Interviewer: The target is a HicB-like antitoxin domain-containing protein from Candidatus Curtissbacteria.

Target sequence: MKLPLTIKVFHEGTSKDAPWVSYNPELDVASCGPTEKKARENLKEAIDIVLSGAKEDGNLKELLRESGFELDEGKIKPPKVSVEEIVFPTI

Starting nanobody, numbered sequentially: QVQLQESGGGLVQAGGSLRLSCAASGNFFSYAALGWYRQAPGKEREFVASISPDGSTNYADSVKGRFTISRDNAKNTVYLQMNSLKPEDTAVYYCAVGFRRLRSGTIEFYYWGQGTQVTVSS

Predicted starting complex, target first:
């Protein structure tokens, strides 16, 4: 079963070796890498570790529900995500 | 697939030293925080030490000045040097891996190894 994940990626110039930050808002987990692609790959591995740990502790369903996933009849429904615009004062 | 393998535990006399090692598989090691937890019989698992990806360390008050955590990213290994051991340090020691929570900036630990027994005799 594949779990839908939201991934934000941005450059954080303060890091010397891994300036790309990757972030999953649902689980509030961050990772990083030397490139955007590697940061995203590292985040997926981090999330696998997080979910594996929760499963071994018997807390996987609780973690997913707290993260905004709906668990219904053996299906996992992710929270809805949108990118929207607002009026913003110029800099 | 993540795997953490602790080693270096054993029986030691009070005042003695041991060095624990934890070898990690996977590509995450350089970006992860590493830590050590311990659990004595009949007690809850407790934090011992952690080391962040940037090398920053943190210790439980009960082990400060006696224990030192370090990491070798080239070998995917984290170490715990335990000096001046006391009988109350007797426990199963677990290696742990964690990651930064972006909103708080704090490290949370999510996965533990199988543990290695440390027994300190008086």
């Amino acid at each position: 079963m594949k779990l839908p994940l939201t991934i934000k990626v941005f450059h954080e110039g303060t890091s010397k070796d891994a300036p790309w930050v990757s972030y999953n808002p649902e689980l509030d987990v961050a990772s990083c890498g030397p490139t955007e692609k590697k940061a995203r790959e590292n985040l997926k591995e981090a999330i696998d570790i997080v979910l594996s740990g929760a499963k071994e502790d018997g807390n996987l369903k609780e973690l997913l529900r707290e993260s905004g996933f709906e668990l219904d009849e053996g299906k996992i429904k992710p929270p809805k995500v949108s990118v929207e615009e607002i009026v913003f004062p110029t800099i | 697939q993540v795997q953490l393998q602790e080693s270096g535990g054993g029986l030691v006399q009070a005042g003695g030293s041991l060095r624990l090692s934890c070898a990690a598989s996977g590509n995450f090691f350089s970006y992860a925080a590493l830590g050590w937890y311990r659990q004595a019989p009949g007690k809850e698992r407790e934090f011992v030490a952690s080391i962040s990806p940037d090398g920053s360390t943190n210790y439980a008050d009960s082990v400060k000045g006696r224990f030192t955590i370090s990491r070798d990213n080239a070998k995917n290994t984290v170490y715990l040097q335990m000096n001046s051991l006391k009988p109350e340090d007797t426990a199963v020691y677990y290696c742990a891996v964690g990651f930064r929570r972006l909103r708080s900036g704090t490290i949370e630990f999510y996965y533990w190894g199988q543990g290695t027994q440390v027994t300190v005799s008086s």

The structures and binding effects here are model predictions, so experiments might show something different.

The first trial combines R100F, L102R and Y110H in the binder's CDR3. What do they replace?

Designer: Arg100 forms a salt bridge with target Glu12 and a backbone hydrogen bond with Ala30. Leu102 touches the target's Phe10, Tyr23, Ala30 and Asp28, and Tyr110 its Val50. The predicted effect is negative, and no reliable pose emerges. Putting charge against a nonpolar patch may contribute, but the substitutions can't be separated.

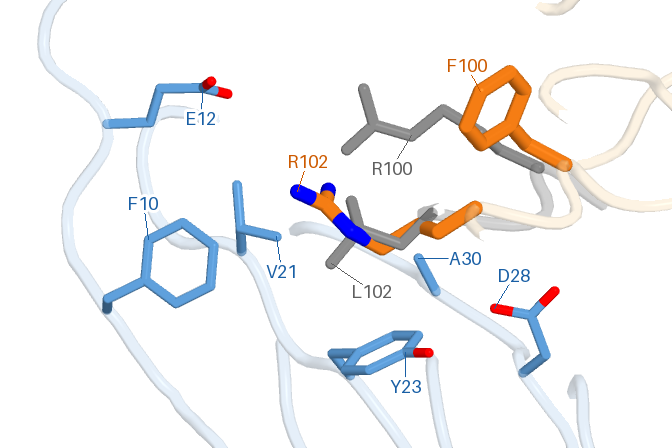
L102R and R100F near target Phe10, Glu12 and Tyr23, with old side chains gray, new ones orange and target residues blue. These views use one predicted model apiece and draw its polar contacts as dashes; the description keeps to bonds found in a majority of the models.

Interviewer: What about L102W alone?

Designer: Replacing the leucine on that patch is expected to enhance affinity, so this becomes the parent, the design later trials build on. Trp102 keeps those target partners, bonds backbone to backbone with Asp28 and adds Val21, although binder Phe99 loses target Val29. The broad ring probably covers more hydrophobic surface.

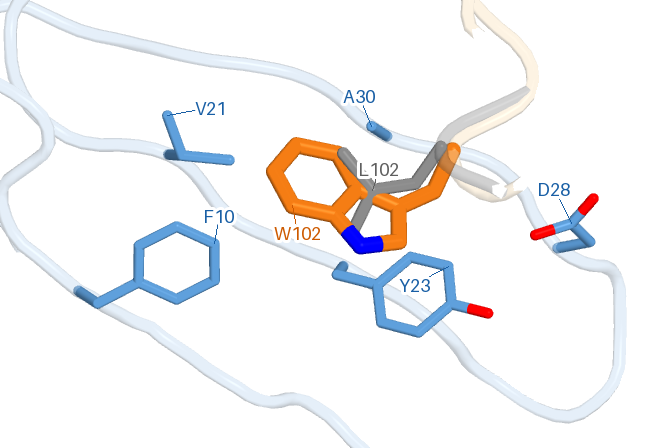
L102W beside target Phe10, Val21 and Tyr23.

Interviewer: And G26T and F28Y in CDR1, with F99Y in CDR3?

Designer: Gly26 grazes target Glu45, Phe28 contacts Glu45 and Ile49, and Phe99 rests on Ala46 and Ile49, all along a target helix. The predicted effect is strongly negative, with no dependable pose. Burying a hydroxyl at 99 is one possible cause.

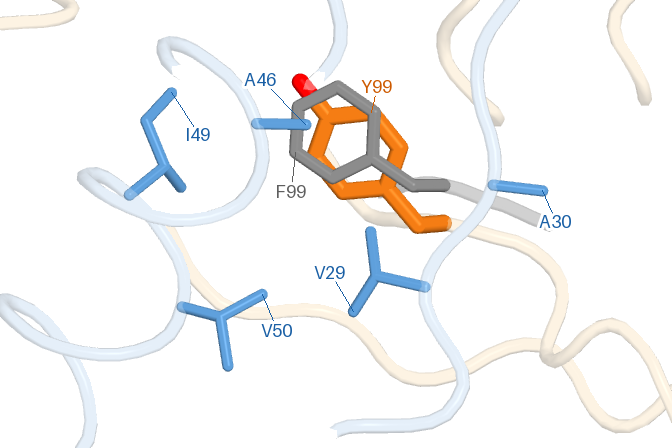
F99Y near target Ala46, Ile49 and Val50.

Interviewer: What does F28S do?

Designer: Phe28 lies against target Glu45 and Ile49, its backbone bonding to Glu45. Serine is expected to reduce affinity. It only brushes Glu45, and binder Phe29 moves onto Ile49, apparently an inadequate substitute.

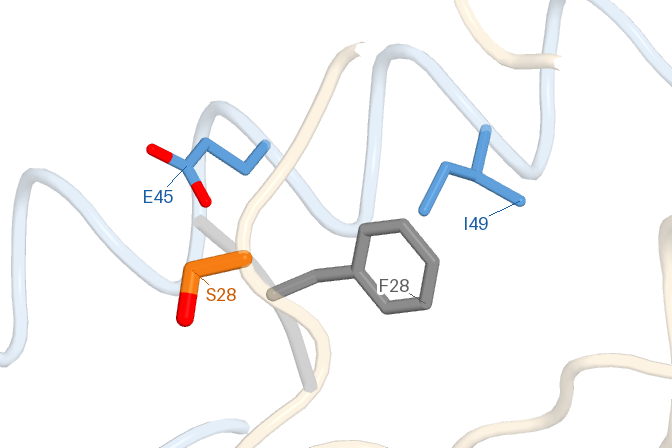
F28S near target Glu45 and Ile49.

Interviewer: How about R100N?

Designer: In this parent, Arg100 holds target Ala30 through a backbone hydrogen bond. The predicted effect is negative. Asn100 loses that bond and only skims the target's Asp28, Val29 and Ala30, suggesting a looser fit along this strand.

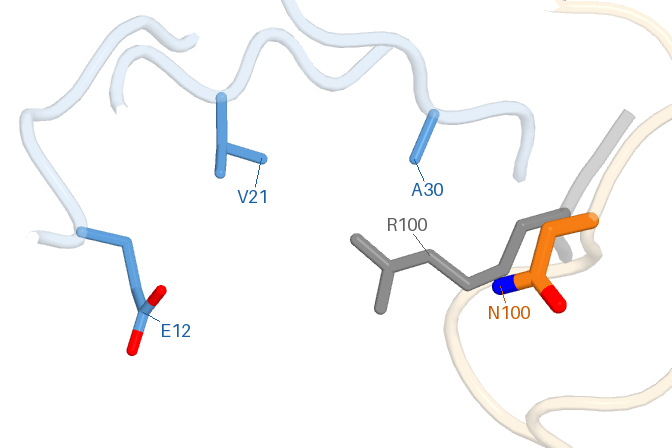
R100N near target Glu12, Val21 and Ala30.

Interviewer: Suppose F99A comes with Y111N in CDR3.

Designer: Phe99 covers target Ala46 and Ile49, while Tyr111 lies on Ile49, Ser52 and Glu56, hydrogen bonding to the last. The pair is expected to reduce affinity sharply. No trustworthy pose remains, plausibly because two rings around Ile49 disappear together.

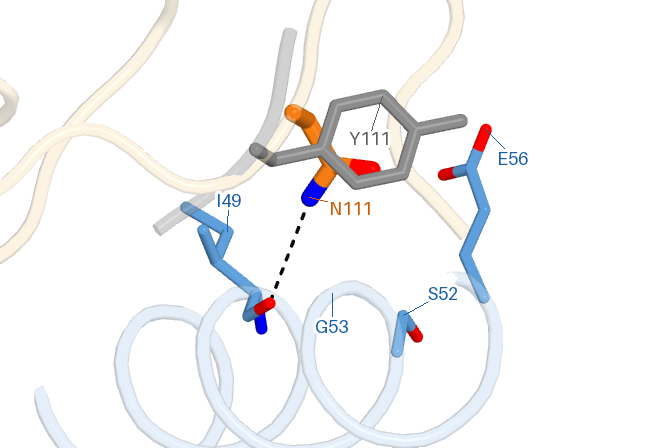
Y111N near target Ile49, Ser52 and Glu56.

Interviewer: And F28Y, Y31M and Y111R?

Designer: Phe28 and Tyr111 share target Ile49, and Tyr31, in CDR1, touches target Asn42 and hydrogen bonds to Glu45. The predicted effect is strongly negative, leaving the pose uncertain. Methionine can't donate that bond and arginine lacks a ring, but either explanation is tentative.

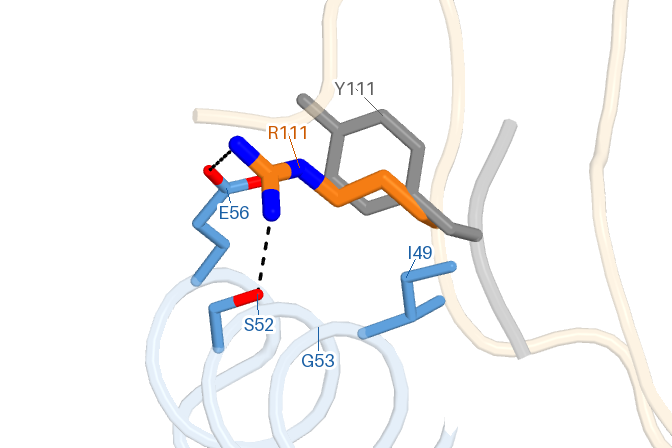
Y111R near target Ile49, Ser52 and Glu56.

Interviewer: What happens with Y110K?

Designer: Tyr110 sits against target Val50. Lysine alone is expected to reduce affinity greatly, and no convincing pose is found. A flexible, charged chain probably makes a poor cover for this hydrophobic spot.

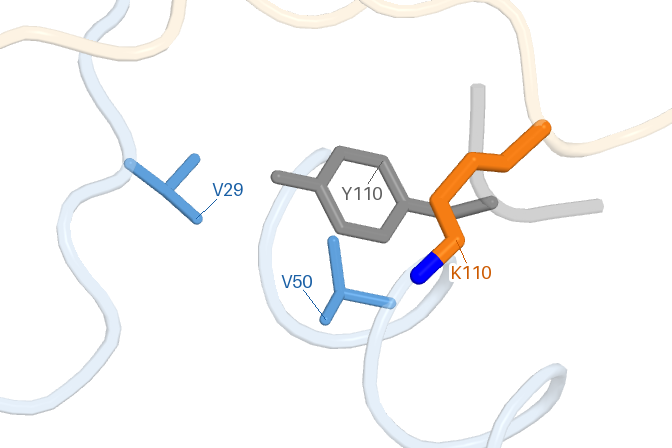
Y110K near target Val29 and Val50.

Interviewer: And R101H with Y110N, both in CDR3?

Designer: Arg101 forms a salt bridge with target Asp28, and Tyr110 covers Val50. Here the predicted effect is negative, without a reliable pose. Losing either the charge or the ring could be responsible.

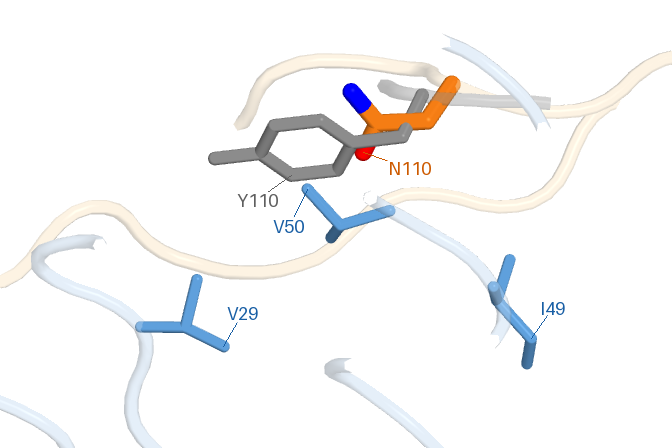
Y110N near target Val29, Ile49 and Val50.

Interviewer: What about G26P with F28Y?

Designer: Gly26 lightly touches target Glu45, and Phe28 contacts Glu45 and Ile49. Together the substitutions are expected to reduce affinity. Tyr28 still rests on both, but Pro26 makes no lasting contact, and the backbone bonds from binder positions 27 and 28 to Glu45 vanish. Proline may reshape the loop, though its role isn't isolated.

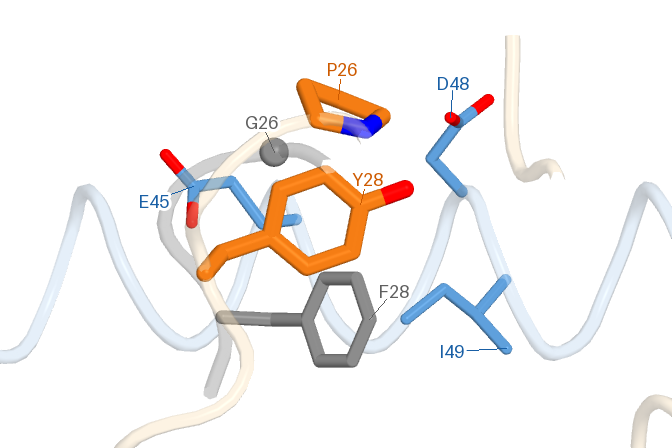
F28Y and G26P near target Glu45, Asp48 and Ile49.

Interviewer: How do Y31H and R101K fare?

Designer: Tyr31 meets target Asn42 and Glu45, while Arg101 pairs with Asp28. The predicted effect is positive, and both enter the parent. His31 keeps the Glu45 hydrogen bond and nestles against Asn42 and Glu45. Lys101 still touches Asp28 but trades the salt bridge for a bond to target Leu27's backbone. Binder Asn27 and Phe28 let go of Glu45. Compact histidine may suit this polar site, but neither substitution can be credited alone.

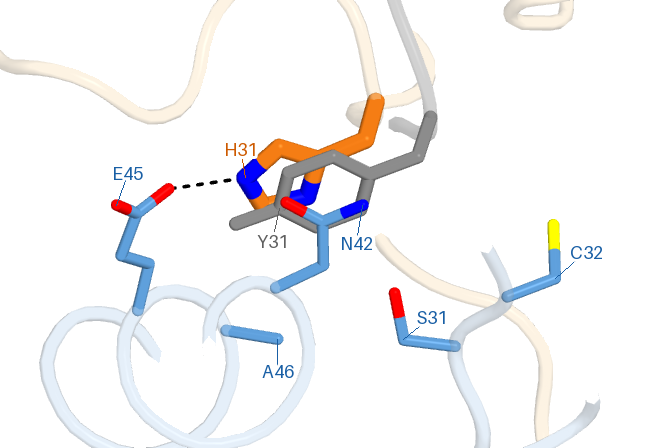
Y31H near target Asn42, Glu45 and Ala46.

Interviewer: And T106E in CDR3?

Designer: Thr106 has no persistent target contact. The predicted effect is essentially neutral, so the parent stays. Glu106 makes none either, presumably facing solvent.

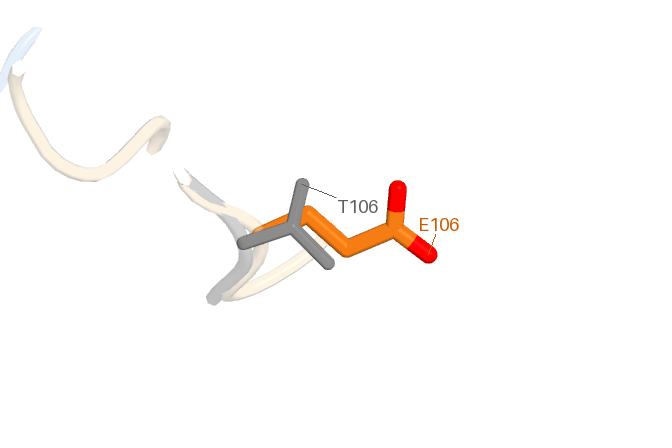
T106E, with no target residue close enough to draw.

Interviewer: What does F28K give?

Designer: Phe28 now touches only target Ile49. Lysine is expected to reduce affinity. Its backbone bonds to target Glu45, binder Phe29 takes over Ile49, and His31 shifts its hydrogen bond from Glu45 to the backbone of target Asn42. As with serine, losing the ring seems costly.

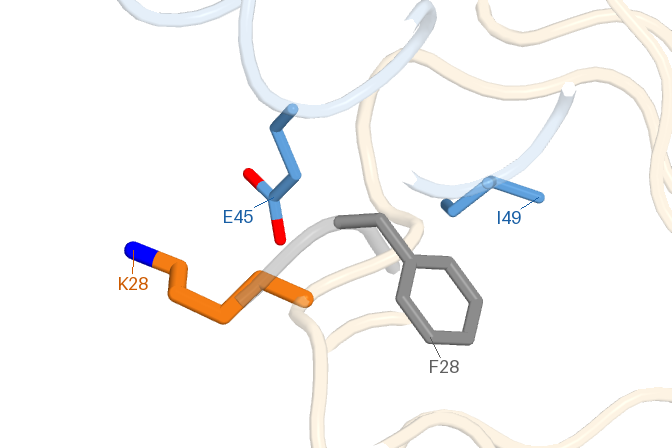
F28K near target Glu45 and Ile49.

Interviewer: Now W102F, T106E and E108G, all in CDR3?

Designer: Trp102 covers target Phe10, Val21, Tyr23 and Ala30, while Thr106 and Glu108 have no steady partners. This set is expected to enhance affinity and becomes the parent. Phe102 gives up Val21 but adds a hydrogen bond to target Asp28. Positions 106 and 108 stay unengaged, Lys101 loses its contacts, and Tyr111 leaves target Glu56. Since T106E was neutral alone, ring fit or loop flexibility may matter, but the contacts don't settle it.

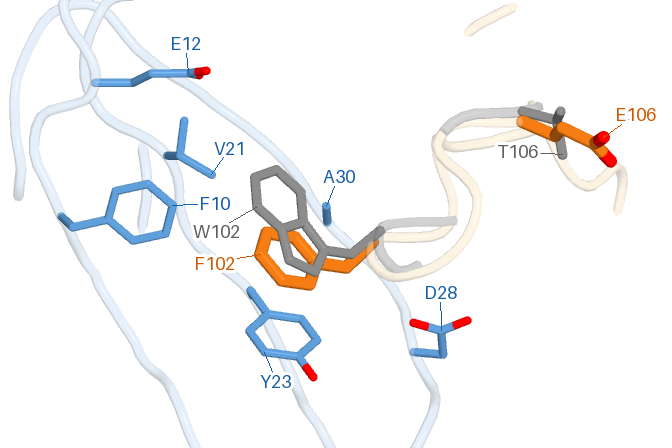
W102F and T106E, with target Phe10, Tyr23 and Asp28.

Interviewer: What about R100N with Y111S?

Designer: Arg100 bonds to target Ala30's backbone, and Tyr111 leans on Ile49 and Ser52. The predicted effect is strongly negative. Asn100 retains the bond this time, while Ser111 scarcely reaches Ile49. Lost packing is a likely contributor, though R100N was also unfavorable alone.

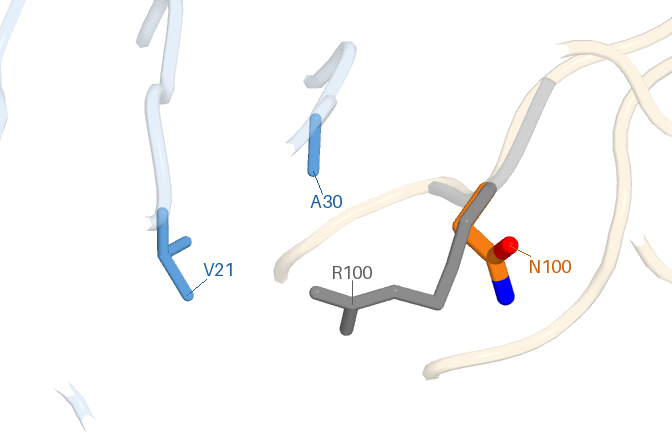
R100N near target Val21 and Ala30.

Interviewer: And F102Y with Y110W?

Designer: Phe102 occupies the target's Phe10, Tyr23 and Ala30 patch, and Tyr110 touches Val50. The pair is expected to reduce affinity substantially. Yet Tyr102 keeps every contact, Trp110 adds target Leu63, and Tyr111 regains target Glu56. The contacts don't explain this result.

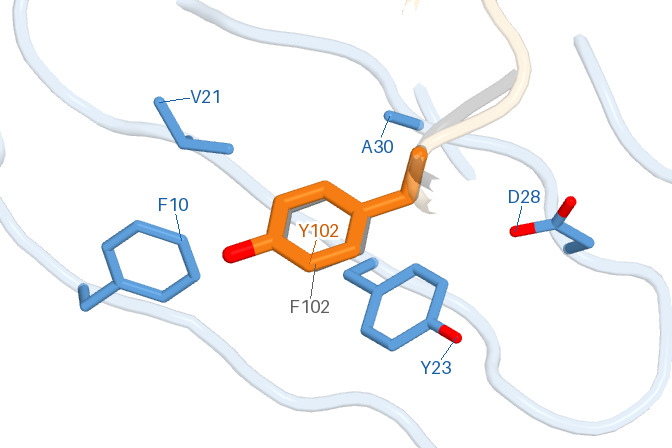
F102Y near target Phe10, Tyr23 and Ala30.

Interviewer: How about F28N with Y111V?

Designer: Both original rings contact target Ile49, and Tyr111 also meets Ser52. The predicted effect is negative. Asn28 bonds to target Glu45 through its backbone, and Val111 only grazes Ile49 and Gly53. Binder Phe29 gains Ile49 and Phe99 gains Val50, but Val97 leaves Ile49 and His31 loses its Glu45 bond. The rearrangement probably can't replace two rings.

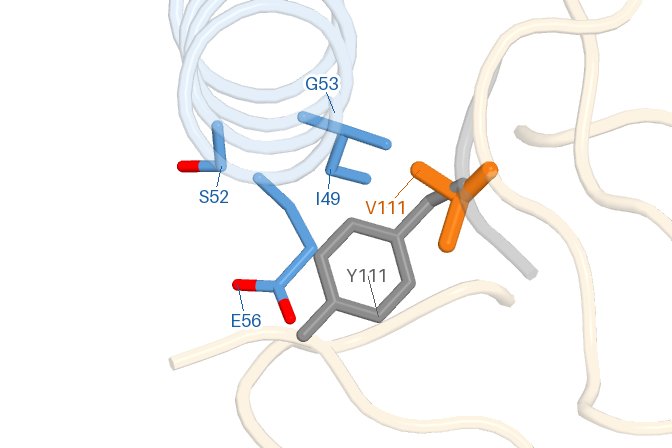
Y111V near target Ile49, Ser52 and Gly53.

Interviewer: And F99M with R100Q?

Designer: Phe99 lies on target Ala46 and Ile49, and Arg100 bonds to Ala30. These substitutions are expected to reduce affinity severely, with no credible pose. They may unsettle the stretch linking the target's helix and strand.

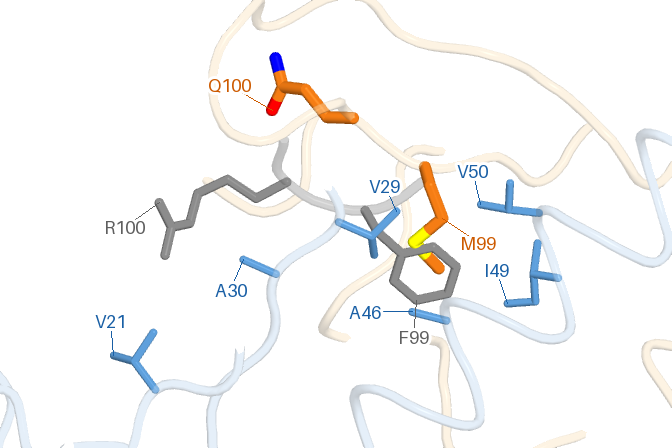
F99M and R100Q near target Ala30, Ala46 and Ile49.

Interviewer: Which design is best overall?

Designer: The one carrying Y31H, R101K, L102F, T106E and E108G relative to the start. Its predicted binding is far better, and its modelled interface is confident.

Its sequence: QVQLQESGGGLVQAGGSLRLSCAASGNFFSHAALGWYRQAPGKEREFVASISPDGSTNYADSVKGRFTISRDNAKNTVYLQMNSLKPEDTAVYYCAVGFRKFRSGEIGFYYWGQGTQVTVSS

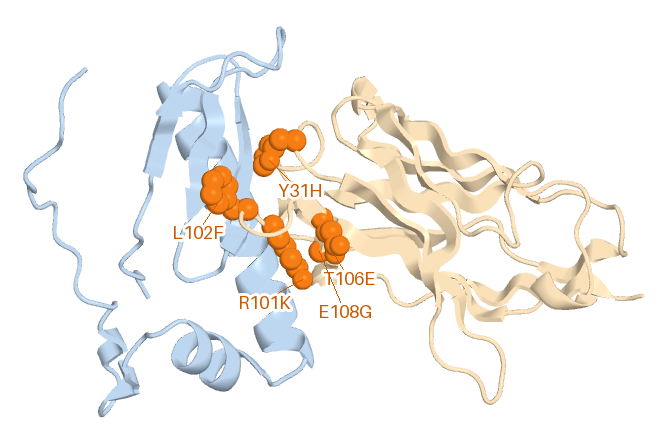
The final complex, with the target pale blue, the binder pale orange and changed side chains as orange spheres.

Interviewer: What does this target want from a binder?

Designer: The predictions favor aromatic cover on the target's helix: binder Phe28, Phe99 and Tyr111 around Ile49, supported by Val2 and Val97, and Tyr110 on Val50. His31 supplies a hydrogen bond to target Glu45.

On the target's strands, they favor tryptophan or phenylalanine at binder position 102, against Phe10, Tyr23 and Ala30. Binder residues 100, 102 and 103 make backbone hydrogen bonds to target Ala30 and Asp28, and Arg100 is best retained. The salt bridge from position 101 appears dispensable, and position 106 tolerates glutamate.

They disfavor small or charged replacements for the helix-facing rings, with the clearest evidence at 28 and 110. Extra hydroxyls or bulk also warrant caution: those appear only in unfavorable combinations at 28, 99 and 110, and more contacts need not mean better predicted binding.